Supplementary Note: Stepwise mutation of a minibinder against ribonuclease VapC

The target is ribonuclease VapC from Gammaproteobacteria; the sequence shown may be one domain of the protein.

Target sequence: MILLDTHAWVRWLHPEISGKLPERLRSWLEAVDEPLAVSVISALEVAQLVKKGTLTLPLSLPDWFDAALTESAIECLALTPGLLHASTLLPDIHKDPADRIIIATAQARNARLVTVDETIQTYPDLRTVWSL
Starting minibinder, the first baseline: SKEKRRQRKLIRLFIQLASILLRIENGPSSDSSDEDRESFVEVYREFRKLKSVLESSGEGGSFLSRIFRYFVQFLELSDEAERFYEEFERRRR

A model of the two together, with the target as the first chain:
């Protein structure tokens, strides 16, 4: 399973708004035969960016979620109390609650996390992908 | 599967086209407008080729209908997009 962090997910879909992914990473994501996924917390982060006006989308947010998840065959992973608890037990390397939830999700699913964040890349028991 | 990857790519190309048009509509600069128009034409060409491949293979009939609905919804801006593409094709010939 390949888990995208919020920034990687948005940049992959909206390179003209958010900047492009590195070409080798983009080509690799197009070619992978593994399930692609995001956490539902990434959907919350997108909704917050739209509300703030930091991110402007070409569709209504509900239609964008349909296109970016269901029609793109990207799994949206639910939260559980157990997963949220695991996120609080992570080493105090990264403090953002949303990023900690995404890290815990990648660990629990034995997923590779696509992230540019070098701080997140230092977590134990976490496989990350960025420099290919 | 190859079909699943093609469908995902077609959606991504559609979202990318819609995003480029949104930048063109909201952008005042002629220099960034030229780059965005060039990007649009390149992405639109790739989108049409992939759509044609999916249509000719008979794969994803209901999926193609959903993409068409998104395309129509996005096509409130589309007269400009179609004019760009038609002008580009005419100049190439």

All structures and binding outcomes below are inferred by computation, and none has been measured.

1. The first design carries Phe14→Arg + Phe63→Tyr. In the baseline, Phe14 on binder helix 1 lies against the target's Leu59, while Phe63 on helix 3 makes only slight contact with the target's Glu71. Phe14→Arg + Phe63→Tyr appears to impair predicted binding to the target, and the baseline stands. The model does not settle on a reliable placement for this design, so its new contacts cannot be read. A likely contributor is the charge that Arg14 brings to a spot where a nonpolar ring meets a nonpolar leucine.

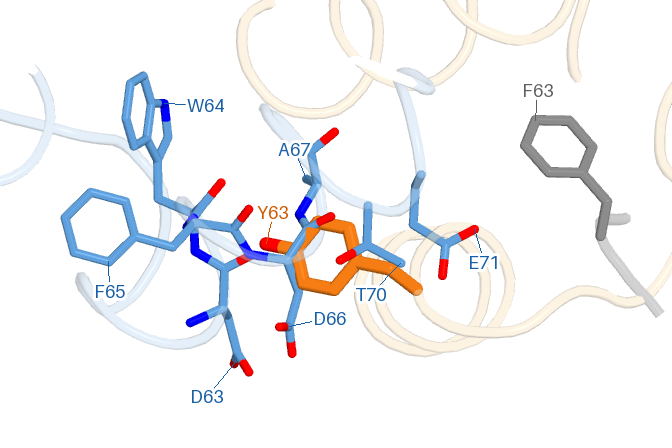
Close-up of Phe63→Tyr laid onto the earlier design's pose, with the old side chain in gray, the new one in orange and target residues including Asp66, Ala67 and Glu71 in blue. Only one of the repeated predictions is pictured each time, with dashes for its possible hydrogen bonds; a bond that most other predictions lack is treated as absent in the text.

2. The next design carries Ile11→Asn + Arg12→Leu, both on helix 1. Ile11 sits against the target's Ala67 and Glu71. Arg12 covers the target's Trp12 and Leu13 and forms a salt bridge with its Glu30, although the target's like-charged Arg26 is close by. Judged against the baseline, Ile11→Asn + Arg12→Leu confers diminished predicted binding, and neither mutation is kept. Again no dependable pose emerges. The pair removes a nonpolar contact and a charge pairing together, which plausibly explains the loss without showing which matters more.

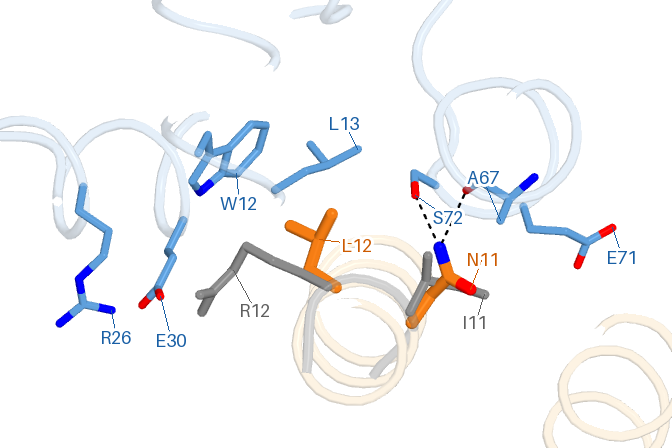
Close-up of Arg12→Leu and Ile11→Asn, with target residues including Trp12, Glu30, Ala67 and Glu71.

3. This design combines Arg5→Thr + Phe14→Tyr + Arg66→Glu. Arg5, near the start of helix 1, forms a salt bridge with the target's Asp33; Phe14 rests on the target's Leu59; Arg66 on helix 3 pairs with the target's Glu71. In our computational screen, the triple mutation is predicted to weaken binding, so the baseline is unchanged. The pose is too uncertain to give new contacts. One probable cause is Arg66→Glu, which replaces an attraction to Glu71 with a repulsion, but the three changes are not separated.

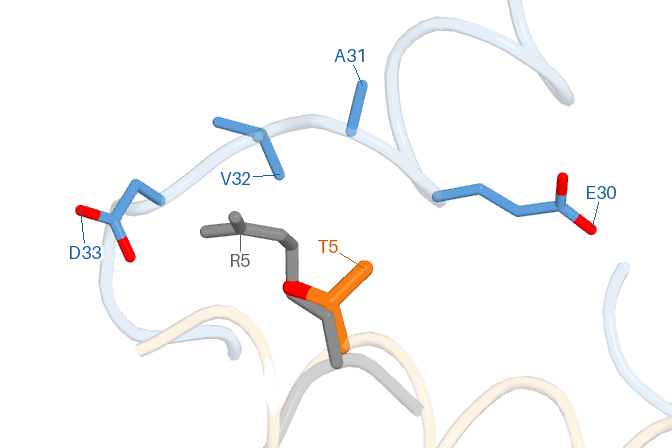
Close-up of Arg5→Thr, with the target's Glu30, Ala31, Val32 and Asp33.

4. Here the mutations are Arg5→Ser + Gln7→Arg, both on helix 1. Arg5 holds its salt bridge with the target's Asp33, and Gln7 has no lasting contact with the target. Following Arg5→Ser + Gln7→Arg, predicted binding to the target is enhanced, and this design becomes the baseline. Ser5 now hydrogen-bonds to the backbone of the target's Glu30, Arg7 comes within slight reach of the target's Glu71, and the binder's Lys9 settles against Glu30. A positive charge near Glu71 may help, but the contacts do not clearly explain a gain that comes with a lost salt bridge.

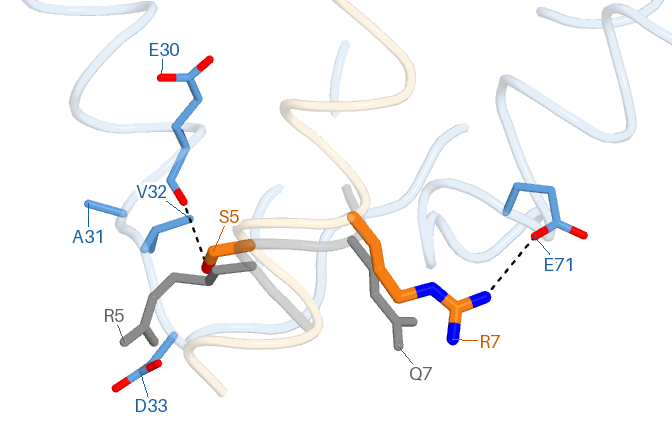
Close-up of Arg5→Ser and Gln7→Arg, with the target's Glu30, Ala31, Val32, Asp33 and Glu71.

5. The single mutation Lys2→Arg lies at the start of the binder, where Lys2 has no steady contact with the target. Lys2→Arg appears to have essentially no effect on predicted binding, and the baseline is retained. Arg2 makes no steady contact either. The likely reason is simple: one positive side chain replaces another, away from the interface.

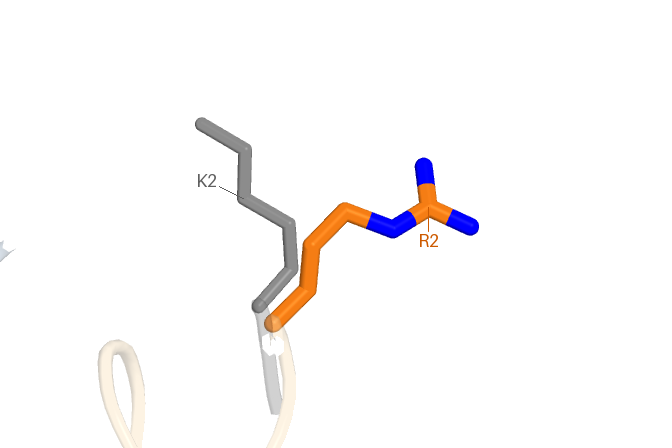
Close-up of Lys2→Arg, where no target residue is close enough to be drawn.

6. Ser19→Asp is a single mutation on helix 1. In the baseline, Ser19 rests against the target's Ile17. Judged against the baseline, Ser19→Asp confers improved predicted binding, and Asp19 is carried forward. The new side chain hydrogen-bonds to the target's His14 and also touches His14, Glu16, Ile17 and Pro58, while the binder's Arg23 gives up some of its contact with Glu16. The larger, acidic side chain probably suits the histidine better than the small serine does, enough to offset the nearby Glu16.

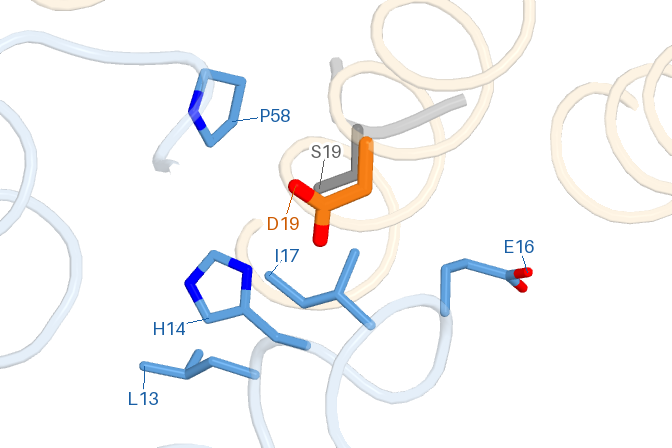
Close-up of Ser19→Asp, with the target's Leu13, His14, Glu16, Ile17 and Pro58.

7. Three helix 1 positions change together: Ser5→Met + Arg8→Tyr + Gln16→Ser. Ser5 hydrogen-bonds to the backbone of the target's Glu30. Arg8 spans the target's Trp12, Leu36 and Ser72 and hydrogen-bonds to the backbone of Ser72 and Ala73. Gln16 touches Pro15 and hydrogen-bonds to Glu16. In our computational screen, this triple mutation is predicted to weaken binding severely, and the baseline stays. Tyr8 keeps only Ser72, while Met5 and Ser16 retain faint contacts. The binder's Lys4, Lys9 and Ile11 also lose contacts with Ala73, Glu30 and Ala67. The combined loss of polar contacts is a reasonable explanation, though no single mutation can be blamed.

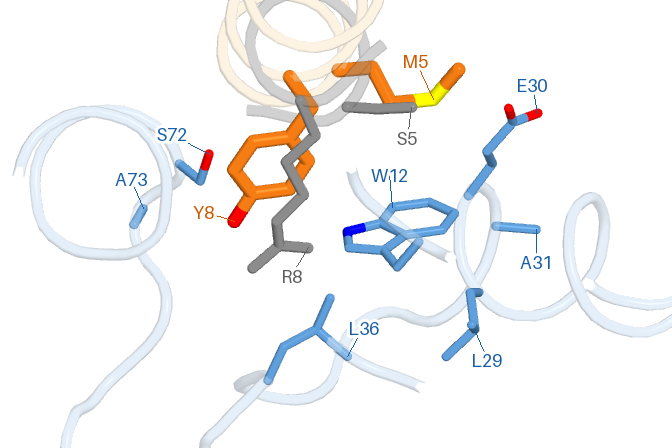
Close-up of Arg8→Tyr and Ser5→Met, with target residues including Trp12, Glu30, Leu36, Ser72 and Ala73.

8. This design carries Asp19→Leu + Leu22→Gln on helix 1. Asp19 hydrogen-bonds to the target's His14 and touches Glu16, Ile17 and Pro58; Leu22 lies against Pro58. Following Asp19→Leu + Leu22→Gln, predicted binding to the target is greatly reduced, and neither mutation is retained. Leu19 keeps Glu16 and Ile17 but not His14, and Gln22 has only weak contact with Leu57 and Pro58. The binder's Ile20 and Arg23 also lose contacts with Glu16. The pair probably misplaces polarity, removing it beside His14 and adding it beside Pro58.

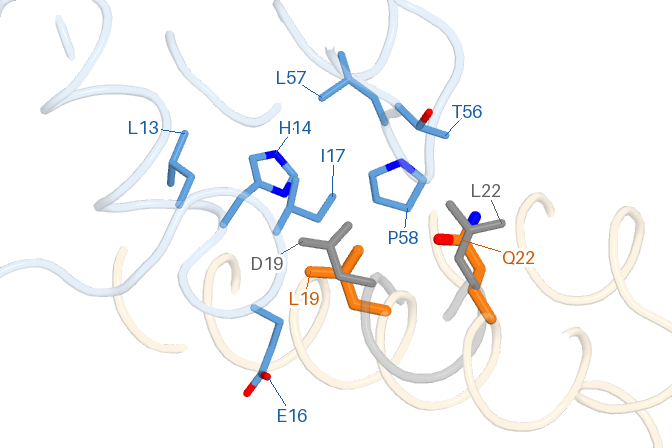
Close-up of Asp19→Leu and Leu22→Gln, with target residues including His14, Glu16, Ile17 and Pro58.

9. The mutations are Ser5→Lys + Ile15→Phe on helix 1 and Tyr85→Phe on helix 4. Ser5 hydrogen-bonds to the backbone of the target's Glu30, Ile15 sits against the target's Leu13 and His14, and Tyr85 has no steady target contact. Ser5→Lys + Ile15→Phe + Tyr85→Phe appears to improve predicted binding to the target, and all three enter the baseline. Lys5 forms a salt bridge with Asp33 and hydrogen-bonds to the backbone of Ala31. Phe15 reaches Leu13, His14, Pro58, Leu59, Trp64 and Ala67, whereas Phe85 stays out of contact. Elsewhere, Lys9 pairs with Glu30, Tyr70 hydrogen-bonds to Asp66, and Gln73 hydrogen-bonds to the backbone of Ser60. The restored charge pairing and the larger nonpolar ring are both plausible contributors.

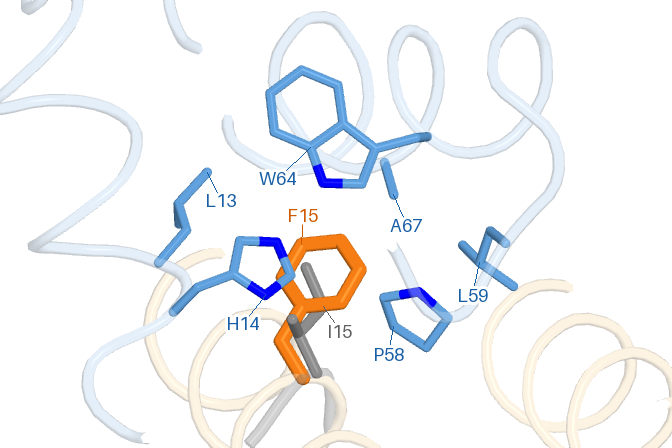
Close-up of Ile15→Phe, with the target's Leu13, His14, Pro58, Leu59, Trp64 and Ala67.

10. Arg23→Pro is tested alone. Arg23, on helix 1, forms a salt bridge with the target's Glu16 and hydrogen-bonds to that residue's backbone. Judged against the baseline, Arg23→Pro confers strongly diminished predicted binding, so Arg23 remains. Pro23 has no steady target contact, and the binder's Gln73 loses its hydrogen bond to the backbone of Ser60. The loss of the positive charge facing Glu16 is a likely reason.

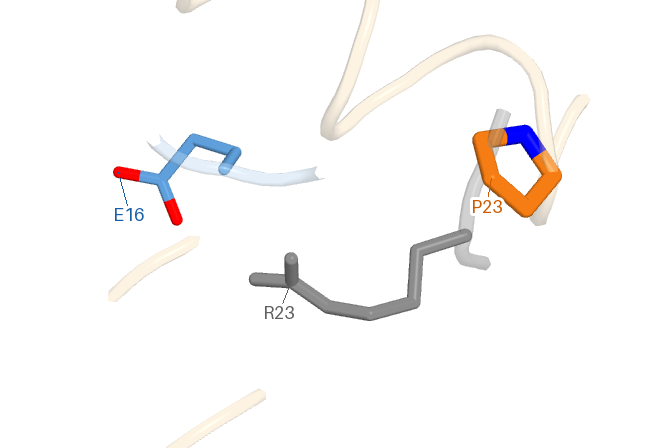
Close-up of Arg23→Pro, with the target's Glu16.

11. Four mutations come together: Arg23→Trp on helix 1, and Phe63→Leu + Arg69→Lys + Tyr70→Asp on helix 3. Arg23 pairs with the target's Glu16, Phe63 touches Glu71, Arg69 has no steady contact, and Tyr70 rests against Leu59 and Ala67 while hydrogen-bonding to Asp66. In our computational screen, this combination is predicted to weaken binding severely, and the baseline is kept. Trp23 and Lys69 lack steady contacts, Leu63 touches Asp66 and Glu71, and Asp70 lies near the like-charged Asp63. Asp70 probably adds repulsion, while Trp23 cannot replace arginine's charge; their shares remain unknown.

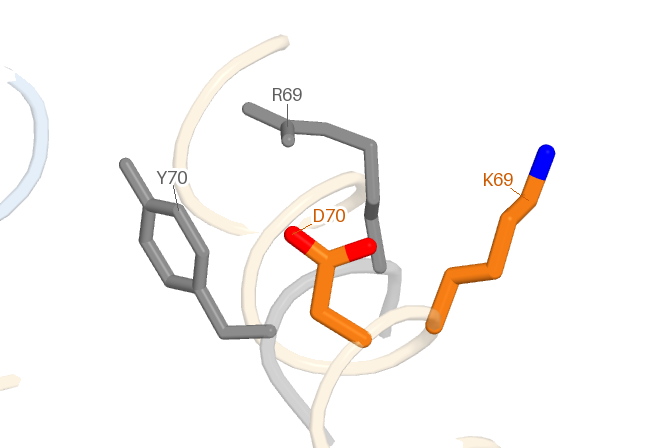
Close-up of Tyr70→Asp and Arg69→Lys, the old binder laid onto the new pose, where no target residue is close enough to be drawn.

12. This design carries Arg8→Gln on helix 1 + Tyr70→Phe on helix 3. Arg8 covers the target's Trp12, Leu36 and Ser72 and hydrogen-bonds to the backbone of Ser72 and Ala73. Tyr70 touches Leu59 and Ala67 and hydrogen-bonds to Asp66. Following Arg8→Gln + Tyr70→Phe, predicted binding to the target is reduced, and the baseline stands. Gln8 keeps Ser72 and Ala73 but loses Trp12 and Leu36. Phe70 keeps its nonpolar contacts and adds Glu71, but without the hydroxyl it has no hydrogen bond to Asp66. The binder's Lys5 and Lys9 also lose their salt bridges with Asp33 and Glu30. The shorter side chain at 8 and the missing hydroxyl at 70 may both contribute.

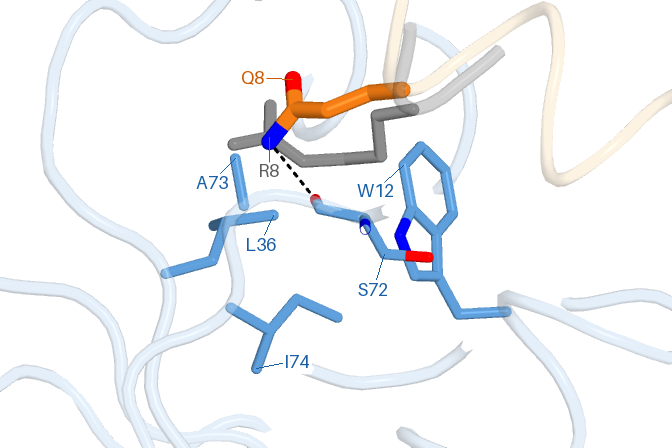
Close-up of Arg8→Gln, with the target's Trp12, Leu36, Ser72, Ala73 and Ile74.

13. Arg69→Glu + Gln73→Trp are both on helix 3. Arg69 has no steady target contact. Gln73 touches the target's Leu59 and hydrogen-bonds to Asp63 and to the backbone of Ser60. Arg69→Glu + Gln73→Trp appears to impair predicted binding to the target, and neither mutation is carried forward. Glu69 and Trp73 both lack steady contacts. The binder's Tyr70 loses Leu59 and Ala67, and its Phe74 loses Pro58, while Ile11 gains Ser72. The bulky Trp73 may fit poorly here, but the effect of Glu69 cannot be separated from it.

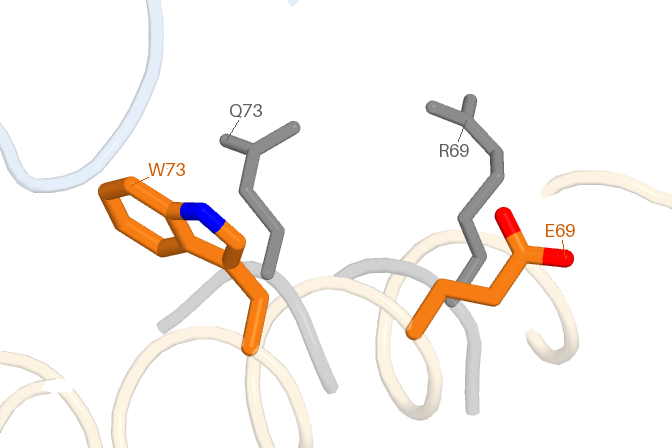
Close-up of Gln73→Trp and Arg69→Glu, the old binder laid onto the new pose, where no target residue is close enough to be drawn.

14. The mutations are Asp19→Trp on helix 1 and Tyr70→Arg + Gln73→His on helix 3. Asp19 hydrogen-bonds to the target's His14, Tyr70 touches Leu59 and Ala67 and hydrogen-bonds to Asp66, and Gln73 hydrogen-bonds to Asp63 and the backbone of Ser60. Judged against the baseline, this triple mutation confers strongly diminished predicted binding, and the baseline is unchanged. Trp19 moves to Glu16, Thr56 and Pro58, and His73 has no steady contact. Arg70 gains a salt bridge with Asp66 but gives up Leu59 and Ala67. That charge pairing evidently does not offset the combined losses in the prediction.

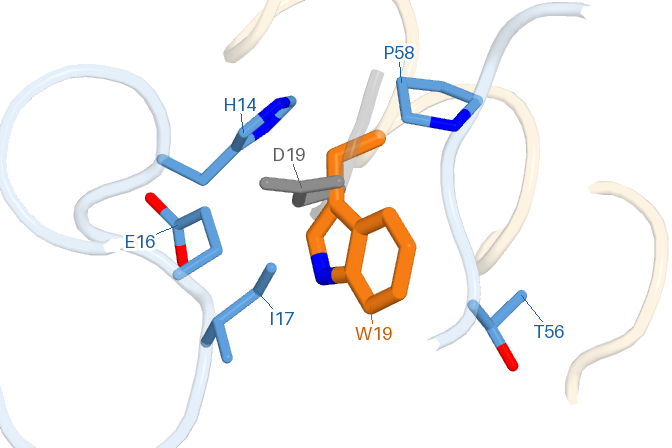
Close-up of Asp19→Trp, with the target's His14, Glu16, Ile17, Thr56 and Pro58.

15. Ile20→Tyr is a single mutation on helix 1, where Ile20 lies against the target's Glu16. In our computational screen, Ile20→Tyr is predicted to weaken binding, so Ile20 remains. Tyr20 has no steady target contact. The binder's Gln16 and Arg23 lose hydrogen bonds to Glu16 and its backbone, and Asp19 loses contact with the same residue. The larger side chain probably disturbs this cluster around Glu16.

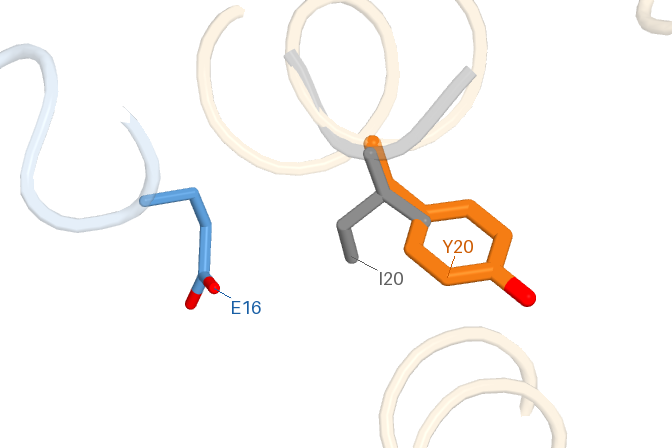
Close-up of Ile20→Tyr, with the target's Glu16.

16. Ile11→Phe, also on helix 1, is tested alone. Ile11 rests against the target's Ala67 and Glu71. Following Ile11→Phe, predicted binding to the target is greatly reduced, and isoleucine is kept. Phe11 still meets Ala67 and Glu71, so its own contacts do not explain the drop. However, the binder's Arg12 loses Leu13, and its Phe15 loses Pro58 and Leu59. The added bulk may push these neighbors out of place.

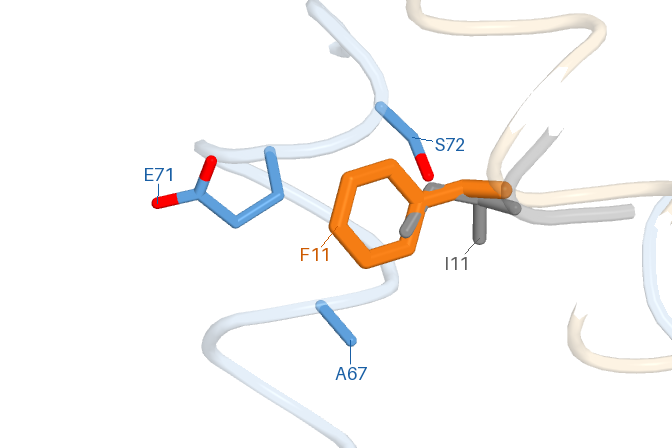
Close-up of Ile11→Phe, with the target's Ala67, Glu71 and Ser72.

17. This design carries Ser33→Val + Glu35→Ala on helix 2 and Arg69→Tyr + Leu75→Phe on helix 3. None of the four original residues has a steady target contact. Ser33→Val + Glu35→Ala + Arg69→Tyr + Leu75→Phe appears to improve predicted binding to the target, and all four enter the baseline. Only Tyr69 gains direct contact, touching the target's Asp63 and hydrogen-bonding to it. The binder's Leu77 now meets Leu59, while Gln73 loses its hydrogen bonds to Asp63 and the Ser60 backbone. Tyr69's polar contact is a plausible source of the gain, but the other three mutations may also contribute.

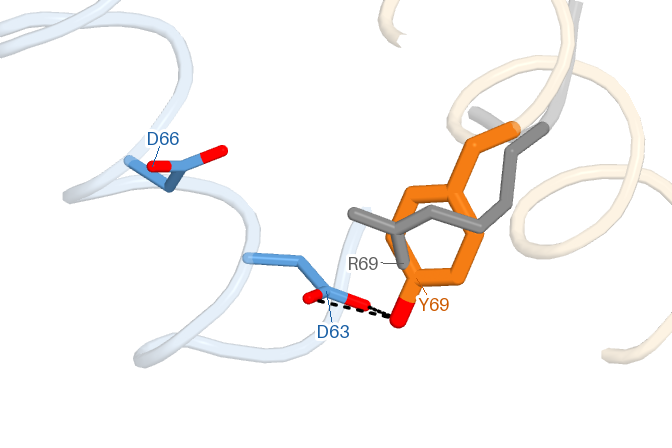
Close-up of Arg69→Tyr, with the target's Asp63 and Asp66.

18. Gly61→Pro is a single mutation on helix 3, at a position without steady target contact. Judged against the baseline, Gly61→Pro confers essentially no change in predicted binding, and the baseline keeps Gly61. Pro61 also stays clear of the target, and the only recorded difference is that the binder's Lys5 loses its contact with Ala31. Distance from the interface probably explains the small effect.

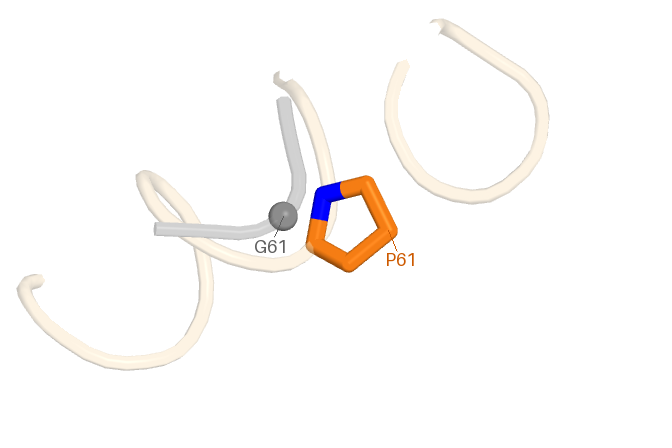
Close-up of Gly61→Pro, where no target residue is close enough to be drawn.

The best design overall is therefore the one from paragraph 17. It differs from the start by Arg5→Lys, Gln7→Arg, Ile15→Phe, Ser19→Asp, Ser33→Val, Glu35→Ala, Arg69→Tyr, Leu75→Phe and Tyr85→Phe, and its predicted binding is far better.

Final minibinder: SKEKKRRRKLIRLFFQLADILLRIENGPSSDSVDADRESFVEVYREFRKLKSVLESSGEGGSFLSRIFYYFVQFFELSDEAERFFEEFERRRR

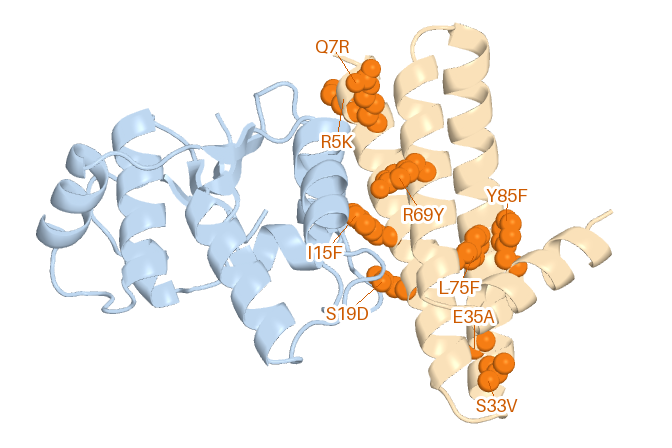
The whole final complex, with the target in pale blue, the binder in pale orange and the side chains that differ from the start as orange spheres.

What the predictions favor is a binder whose helix 1 carries most of the interface, with helix 3 supporting it. The clearest lessons come from single mutations. Position 19 favors aspartate, beside the target's His14, over serine. Position 23 favors arginine, facing Glu16, over proline. Positions 11 and 20 favor isoleucine over larger aromatic side chains.

Other preferences rest on combined mutations and are less certain. Position 15 seems to suit phenylalanine, which reaches a nonpolar patch from Leu13 to Ala67. Positions 14 and 22 seem to favor nonpolar side chains, against Leu59 and Pro58. Arginine looks preferable at 8, 12 and 66, where it meets Trp12, Glu30 and Glu71 respectively. Position 5 is ambiguous: lysine pairs with Asp33 in the final design, yet serine also appears in an improved one. On helix 3, tyrosine seems to suit both 69 and 70, near Asp63 and Asp66. Gln73 is better left alone than changed to tryptophan or histidine, although its hydrogen bonds are not essential in the final design.

The predictions therefore advise against placing acidic groups beside the target's Asp63 or Glu71, breaking up the contacts around Glu16, or adding bulk at 11 or 20. Changes away from the interface, such as those at 2 and 61, offer little by themselves.